# Side-chain replacements in a nanobody against a Burkholderia pseudomallei fimbrial protein

The target was a fimbrial protein from Burkholderia pseudomallei, or possibly one domain of it.

Target sequence: GATAFDISVSCDEYAGNVVTSFEHGPTANENGNLDVEDPNDGQSATGVQIQLVNGDVSPIKVGDLSTMKTVPVEASTPTPIPFFARYYATGKSGAGKVRTHVTFVIQML

Its site consisted of beta strands and neighbouring loops, and the binder was a 113-residue nanobody (VHH).

Starting nanobody: DVQLQASGGGSVQAGGSLRLSCVASQNLSSINTVGWYRQVPGSQRERVALIFEEDIDYAGSVEGRFTISRDNAKNSIYLQMNNLKPEDSAVYYCRAFLDTQYWGQGTQVTVSS

This is the structural model for those sequences.
Amino acid sequence: GATAFDISVSCDEYAGNVVTSFEHGPTANENGNLDVEDPNDGQSATGVQIQLVNGDVSPIKVGDLSTMKTVPVEASTPTPIPFFARYYATGKSGAGKVRTHVTFVIQML
Amino acid sequence: DVQLQASGGGSVQAGGSLRLSCVASQNLSSINTVGWYRQVPGSQRERVALIFEEDIDYAGSVEGRFTISRDNAKNSIYLQMNNLKPEDSAVYYCRAFLDTQYWGQGTQVTVSS
Repeated sequence: GATAFDISVSCDEYAGNVVTSFEHGPTANENGNLDVEDPNDGQSATGVQIQLVNGDVSPIKVGDLSTMKTVPVEASTPTPIPFFARYYATGKSGAGKVRTHVTFVIQML
Repeated sequence: DVQLQASGGGSVQAGGSLRLSCVASQNLSSINTVGWYRQVPGSQRERVALIFEEDIDYAGSVEGRFTISRDNAKNSIYLQMNNLKPEDSAVYYCRAFLDTQYWGQGTQVTVSS
């Protein structure tokens, strides 16, 4: 299955559209997915990557703004923006811990 | 543009059940993601349950007690809430994701100990 998470945006005086972008950092890979950290620690999952997905279930390519969605926000109103994280198999998977990181930026349009 | 109308809230004793309904102004069958959020005064709205395509996600605090469903023929989203606890007291909002996001007005759930 997939895991939902929210990034909540609250703007004091701004009302309009925002876009979330995930930056291409150390865990980002050529598939546009995220790698599992510490792959050789004997406890981490193998043969999988983490794919991020927008709230409307469209796939995200990390570092590619064209795959992100705009979301309307109202002034002084916290707005949760949902995303999903799901496993992306790259081969024979091995059970283990999954930890990864990505930086995001919110841009007011 | 989608309008969402939530109903079914009310007061109930701990251990009781409630069923929330949310009726959409247009056809839900083309909407991949629908769900419920809740808010306690002074806190952010938190995700309770989402349907996204064939998958369902529940907040850990409600898993096993709440069930989300949708009926596309009736343009409706439901939240069955069983074994209610005082910490479930909140305003519950339905939500839909299409070209953008849409919210219902909210319906109050109050659970007394």

Numbering runs sequentially along each chain and follows no antibody scheme. All structures and binding effects here were computed, and none was checked by experiment.

The target's strands offered nonpolar surface at A4, V71, P72, P80, P82 and F84, along with the charges of D6 and R86, while a loop contributed G55, D56 and V57. In the starting model, the nanobody's CDR1 hydrogen-bonded to that loop, CDR2 covered target F84, and CDR3 reached target V71, P72 and P82. Its framework also took part, with Y37 and R47 engaging target D6.

Each mutant was made from, and compared with, the working design, meaning the best sequence up to that point.

## L98->K

With L98->K in CDR3, predicted affinity for the target rose sharply. The contacts did not explain why, since leucine and lysine both only grazed target D56. Elsewhere, binder F97 gained packing against target K69 and V71, and binder Y37 against target D6, but binder R95 and Q101 lost hydrogen bonds to the target backbone.

Lysine generally suits an exposed position better than leucine does, which may have contributed. K98 was carried forward.

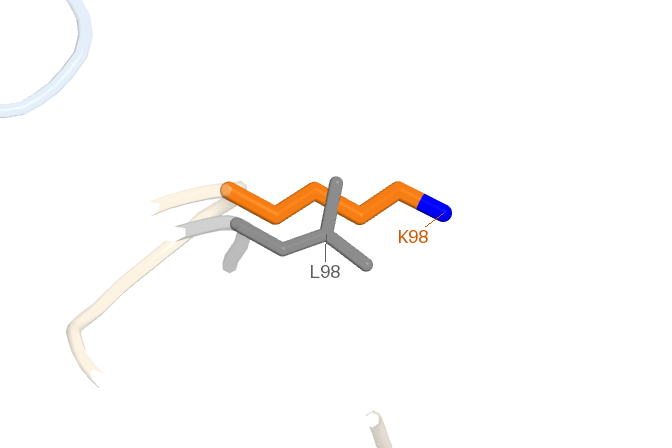
L98->K is shown with the old side chain in gray and the new one in orange; target residues, blue in close-ups, were too distant to be drawn here. Dashes in these pictures mark polar contacts in a single prediction; a bond that most other predictions lack is treated as absent in the text.

## D57->I

Once D57->I was made in CDR2, the working design was outperformed in predicted binding. Aspartate had only brushed target A4, whereas isoleucine packed against both A4 and F84. Binder N32 and F52 also gained contact with target V57, and binder E53 formed a salt bridge with target R86.

A methyl group and a phenyl ring offer a carboxylate little in return for the water it sheds, so a branched hydrocarbon was plausibly the better partner. I57 joined K98 in the working design.

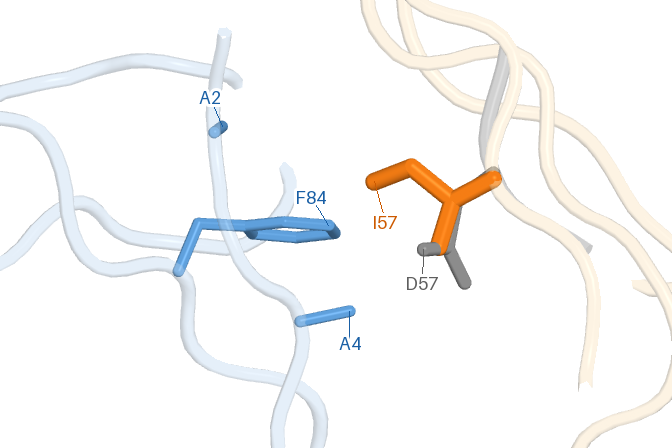
D57->I is shown with target A2, A4 and F84.

## F52->W

The F52->W mutant was expected to bind less tightly than the working design. Either ring at this CDR2 position touched target A2, V53, V57, F84 and R86, so the larger one reached nothing new. Meanwhile, binder E53 lost its salt bridge with target R86, and binder D55 lost its hydrogen bond to the backbone of target A2.

The indole probably crowded its polar neighbours out of position. F52 stayed.

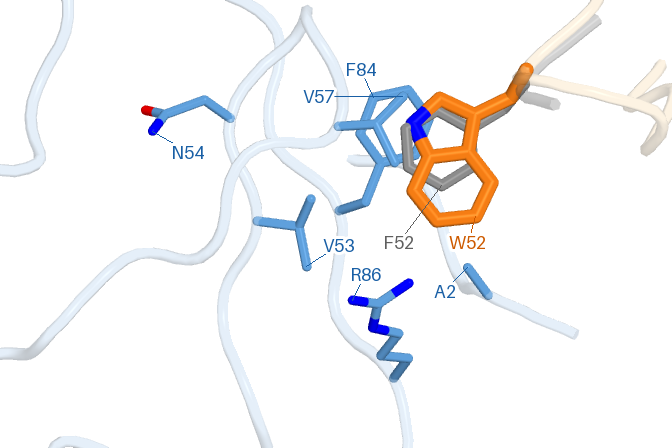
F52->W is shown among target A2, V53, N54, V57, F84 and R86.

## T33->F

Applied to CDR1, T33->F was predicted to be detrimental to binding. Threonine had hydrogen-bonded to the backbone of target G55. Phenylalanine, which has no hydroxyl, lay against target G55, P82 and F84 instead.

The effects spread. Binder R95 gained a salt bridge with target D6 and a hydrogen bond to the backbone of target P80, but binder Q101 lost its own bond to that backbone, and binder I57 came away from target A4 and F84. The new contacts apparently did not repay those given up, and T33 was retained.

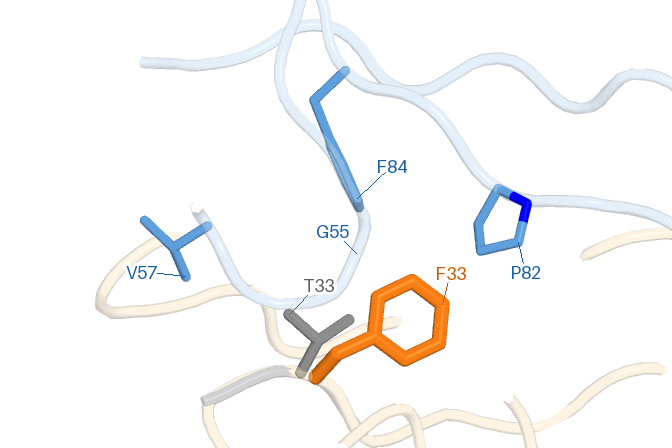
T33->F is shown with target G55, V57, P82 and F84.

## Q101->W

The Q101->W mutant was modelled as a stronger binder than the working design. This CDR3 glutamine had touched target V71 and hydrogen-bonded to the backbone of P80. Tryptophan covered a different patch, target G55, P82 and F84, while binder R95 picked up a bond to the target P80 backbone. Binder N32 and T33 gained packing on the target loop, although binder F97 lost target P82 and binder R45 lost target P80.

A broad, flat indole suits glycine, proline and aromatic surfaces. The ring introduced at binder position 33 had reached this same patch, which suggested that it mattered where the ring came from and what it displaced. W101 was carried forward with K98 and I57.

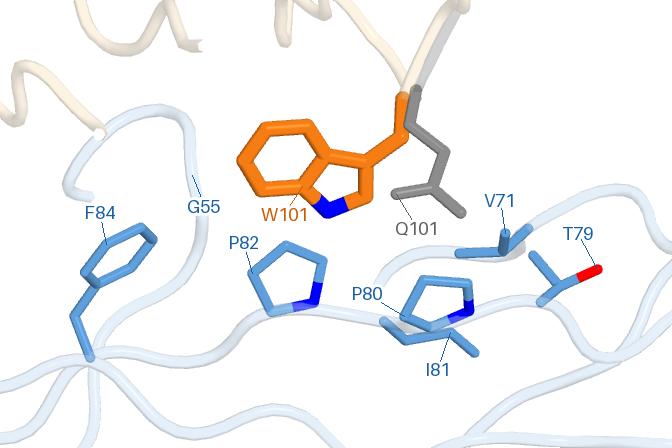
Q101->W is shown with target G55, V71, P80, P82 and F84.

## L50->I

With L50->I in CDR2, predicted affinity stayed about where it was. Both isomers rested against target F84, and the only loss was the packing of binder N32 on target D56. The position seemed to tolerate different branching as long as size and nonpolar character were preserved. The working design kept L50.

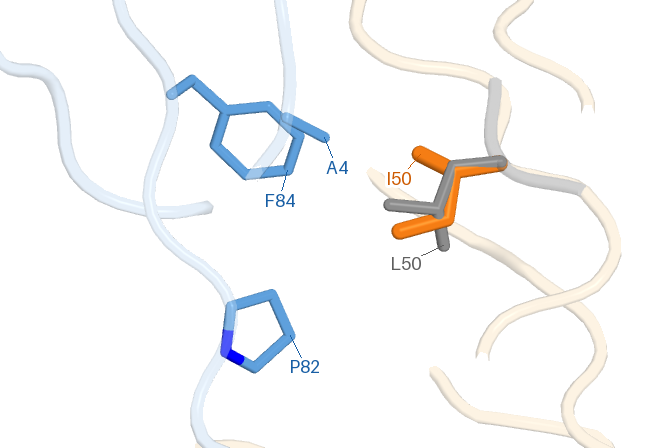
L50->I is shown beside target A4, P82 and F84.

## T100->N

After T100->N in CDR3, the working design remained the better predicted binder. Asparagine reproduced threonine's hydrogen bond to the backbone of target T70 and its packing against P72. The losses lay elsewhere, between binder T33 and target G55, and between binder R95 and target P82.

The local contacts therefore gave no explanation. Beta-branched threonine may have held the loop in a more suitable shape, and it was kept.

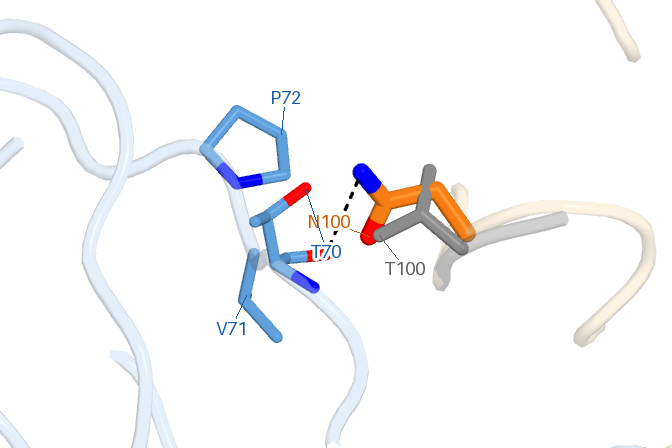
T100->N is shown with target T70, V71 and P72.

## W101->H

The W101->H mutant was expected to bind far less tightly than the working design. Histidine left the target patch of G55, P82 and F84 for V71 and P72, where it made a backbone hydrogen bond. Binder R45 recovered target P80, but binder N32, T33 and Y37 all lost packing.

Histidine thus behaved much like the original glutamine. Aromaticity alone seemed insufficient, and tryptophan's large nonpolar face was the likelier asset. W101 stayed.

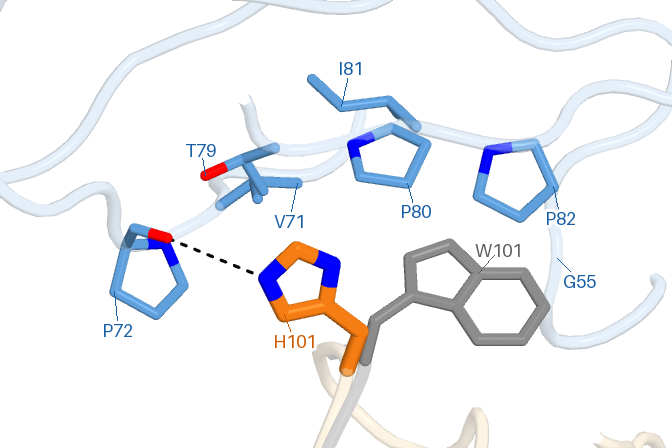
W101->H is shown with target G55, V71, P72, P80 and P82.

## L50->P

Applied to CDR2, L50->P was predicted to be highly detrimental to binding. Leucine had lain against target F84, but the mutant could not be placed reliably on the target, leaving no new contacts to inspect.

Proline lacks a backbone NH and fits poorly in most strands. Unlike isoleucine, it may have distorted the base of CDR2. L50 was retained.

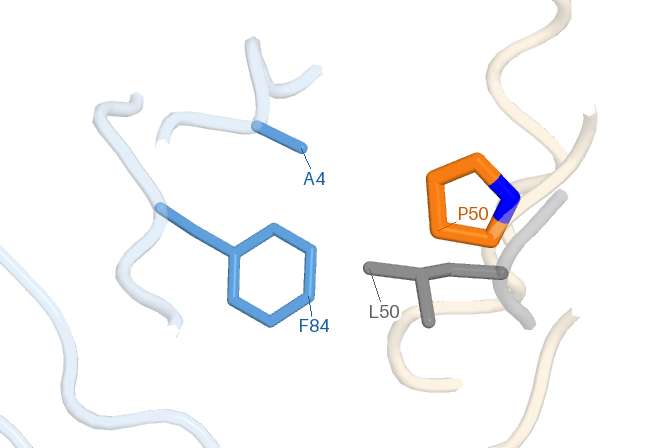
L50->P is shown with target A4 and F84.

## F97->L

The F97->L mutant was computed to be a much weaker binder than the working design. This CDR3 phenylalanine had spanned target G55, D56 and K69, and leucine kept G55 and D56 but fell short of K69. Binder N32 and T33 also lost packing, while binder I57 gained target A2.

The ring's reach and flat face probably let it lie across both the loop and the lysine, helping to seat CDR1 next door. F97 stayed.

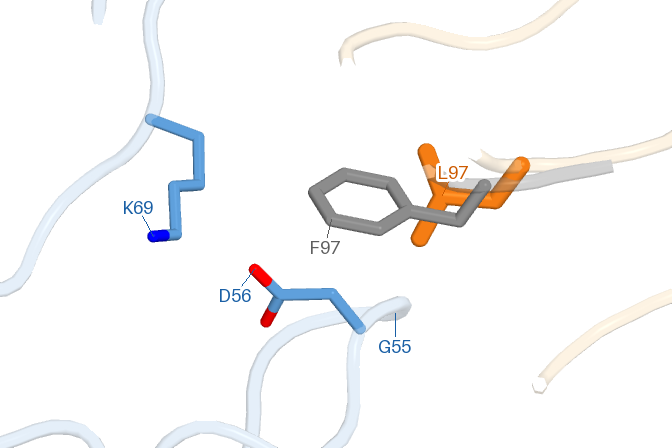
F97->L is shown with target G55, D56 and K69.

## F97->S

With F97->S, predicted affinity dropped steeply. No trustworthy arrangement of the complex emerged, so the cause could only be inferred. Small, polar serine could hardly have covered target G55, D56 and K69 as the ring had, a reading consistent with the leucine result. The working design was unchanged.

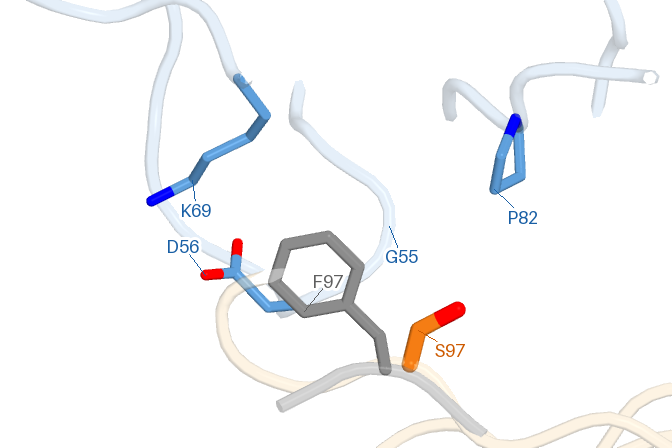
F97->S is shown with target G55, D56, K69 and P82.

## E53->Y

After E53->Y in CDR2, the working design was by far the better predicted binder. Glutamate had leaned on target V57 and formed a salt bridge with R86, while the mutant's binding geometry was too uncertain to interpret.

Tyrosine removed the negative charge and added a bulky ring, and either could have done harm. E53 was kept.

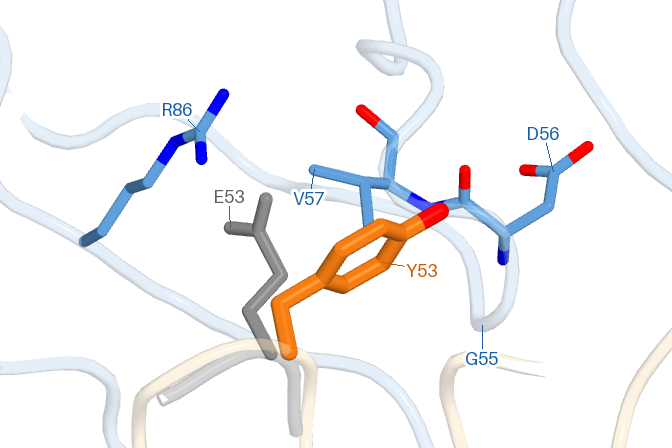
E53->Y is shown laid onto the earlier design's pose, with target G55, D56, V57 and R86.

## T33->V

The T33->V mutant was expected to bind much less tightly than the working design. Valine still touched target F84 but lost both the hydrogen bond and the packing at G55. Packing also disappeared between binder N32 and target D56, and between binder Y37 and target D6.

Valine has nearly threonine's shape, with a methyl in place of the hydroxyl. Together with the phenylalanine result, this pointed to the hydroxyl's bond to the target backbone as the important feature. T33 stayed.

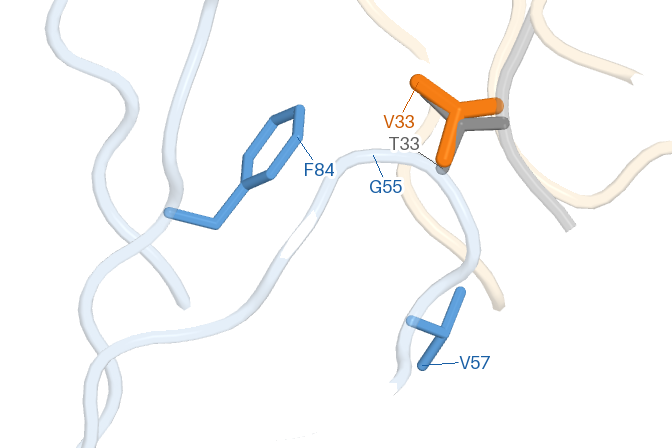
T33->V is shown with target G55, V57 and F84.

## K98->Y

Applied to CDR3, K98->Y was predicted to be roughly neutral for binding. Lysine had only skimmed target D56, and tyrosine made no consistent contact with the target. Binder N32 lost its packing on target D56.

Since an uncharged residue did about as well, attraction to that aspartate was an unlikely explanation for the earlier gain from L98->K. Removing leucine may have mattered more than adding lysine. K98 remained.

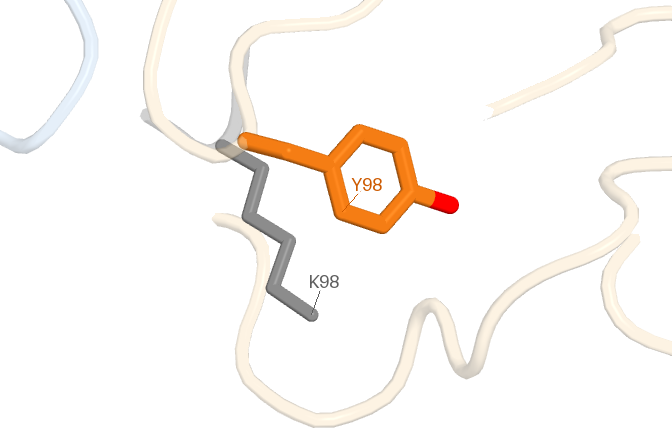
K98->Y is shown with no target residue near enough to be drawn.

## E53->R

The E53->R mutant was modelled as a weaker binder than the working design. Arginine preserved the packing against target V57, but put a positive charge near target R86 where the salt bridge had been. Binder N32 again lost target D56.

Attraction had presumably turned into repulsion. Both this result and the tyrosine one fitted a preference for an acid here, though charge alone did not explain why tyrosine fared worse. E53 was retained.

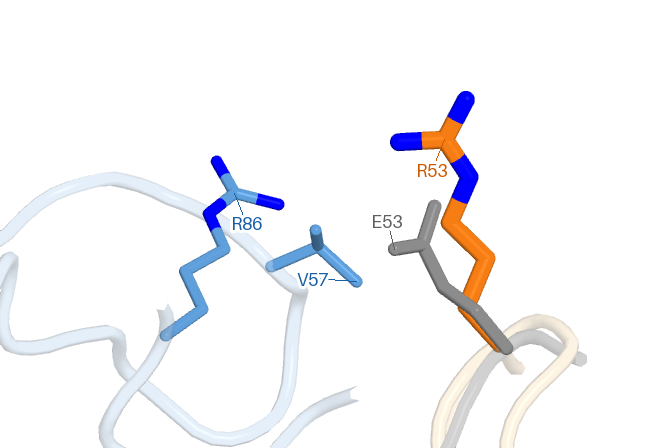
E53->R is shown with target V57 and R86.

## I57->D

With the reversion I57->D, predicted affinity decreased. Aspartate touched target A4 but no longer reached F84, and binder N32, T33 and R95 lost packing as well.

The preference for isoleucine therefore held with W101 present, supporting the idea that this patch favored a nonpolar partner. I57 stayed.

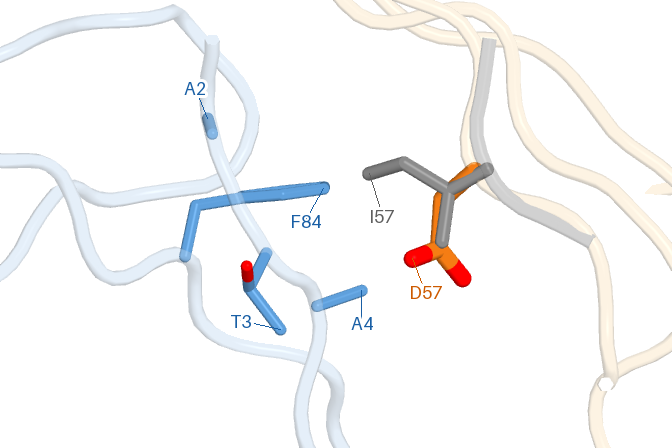
I57->D is shown with target A2, T3, A4 and F84.

## D55->Y

After D55->Y in CDR2, the working design was the better predicted binder by a wide margin. Both residues lay against target G1 and A2, but only aspartate hydrogen-bonded to the A2 backbone. Binder Y37 also lost its hydrogen bond to target D6, and binder N32 and T33 lost packing on the target loop.

A short hydrogen-bond acceptor probably anchored this edge in a way the long aromatic side chain could not. D55 was kept.

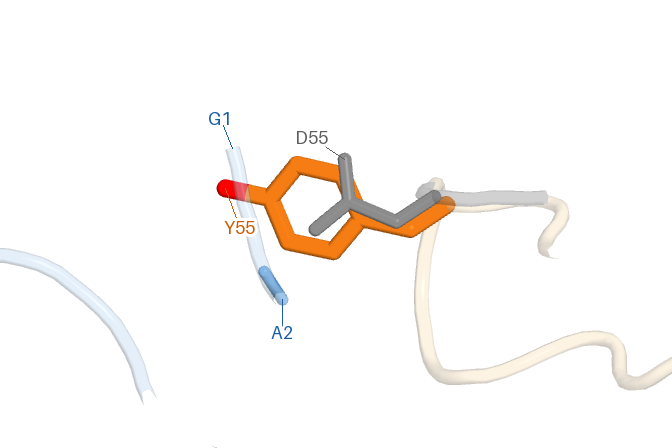
D55->Y is shown with target G1 and A2.

## The resulting design and the target's preferences

The best design overall carried L98->K, D57->I and Q101->W. It was predicted to bind far better than the starting nanobody, and its interface was modelled with confidence.

Final nanobody: DVQLQASGGGSVQAGGSLRLSCVASQNLSSINTVGWYRQVPGSQRERVALIFEEDIIYAGSVEGRFTISRDNAKNSIYLQMNNLKPEDSAVYYCRAFKDTWYWGQGTQVTVSS

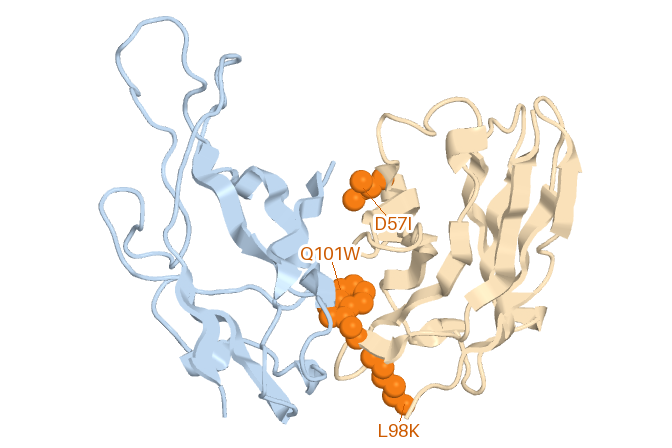
The whole final complex is shown with the target in pale blue, the binder in pale orange and the side chains that differ from the start as orange spheres.

The predictions favored nonpolar cover around target F84. On the binder, that meant tryptophan at 101, isoleucine at 57, leucine or isoleucine at 50 and phenylalanine at 52, with another phenylalanine at 97 stretching from the target's G55 loop to K69.

Around that core, they favored well-placed polar groups. Binder T33, D55 and T100 bonded to the target backbone at G55, A2 and T70, respectively, and binder E53 paired with target R86. Framework Y37 and R47 held target D6, and framework W103 rested on target P80, though these were never varied. Binder position 98 did about equally well with lysine or tyrosine and much worse with leucine, for reasons the contacts left open.

The predictions disfavored removing the binder's hydroxyl at 33 or its acids at 53 and 55, shrinking the side chains at 97 and 101, and enlarging the ring at 52. They also went against aspartate at 57, asparagine at 100 and proline at 50. Added nonpolar surface was favored where it reached more of the target while leaving the surrounding polar anchors in place.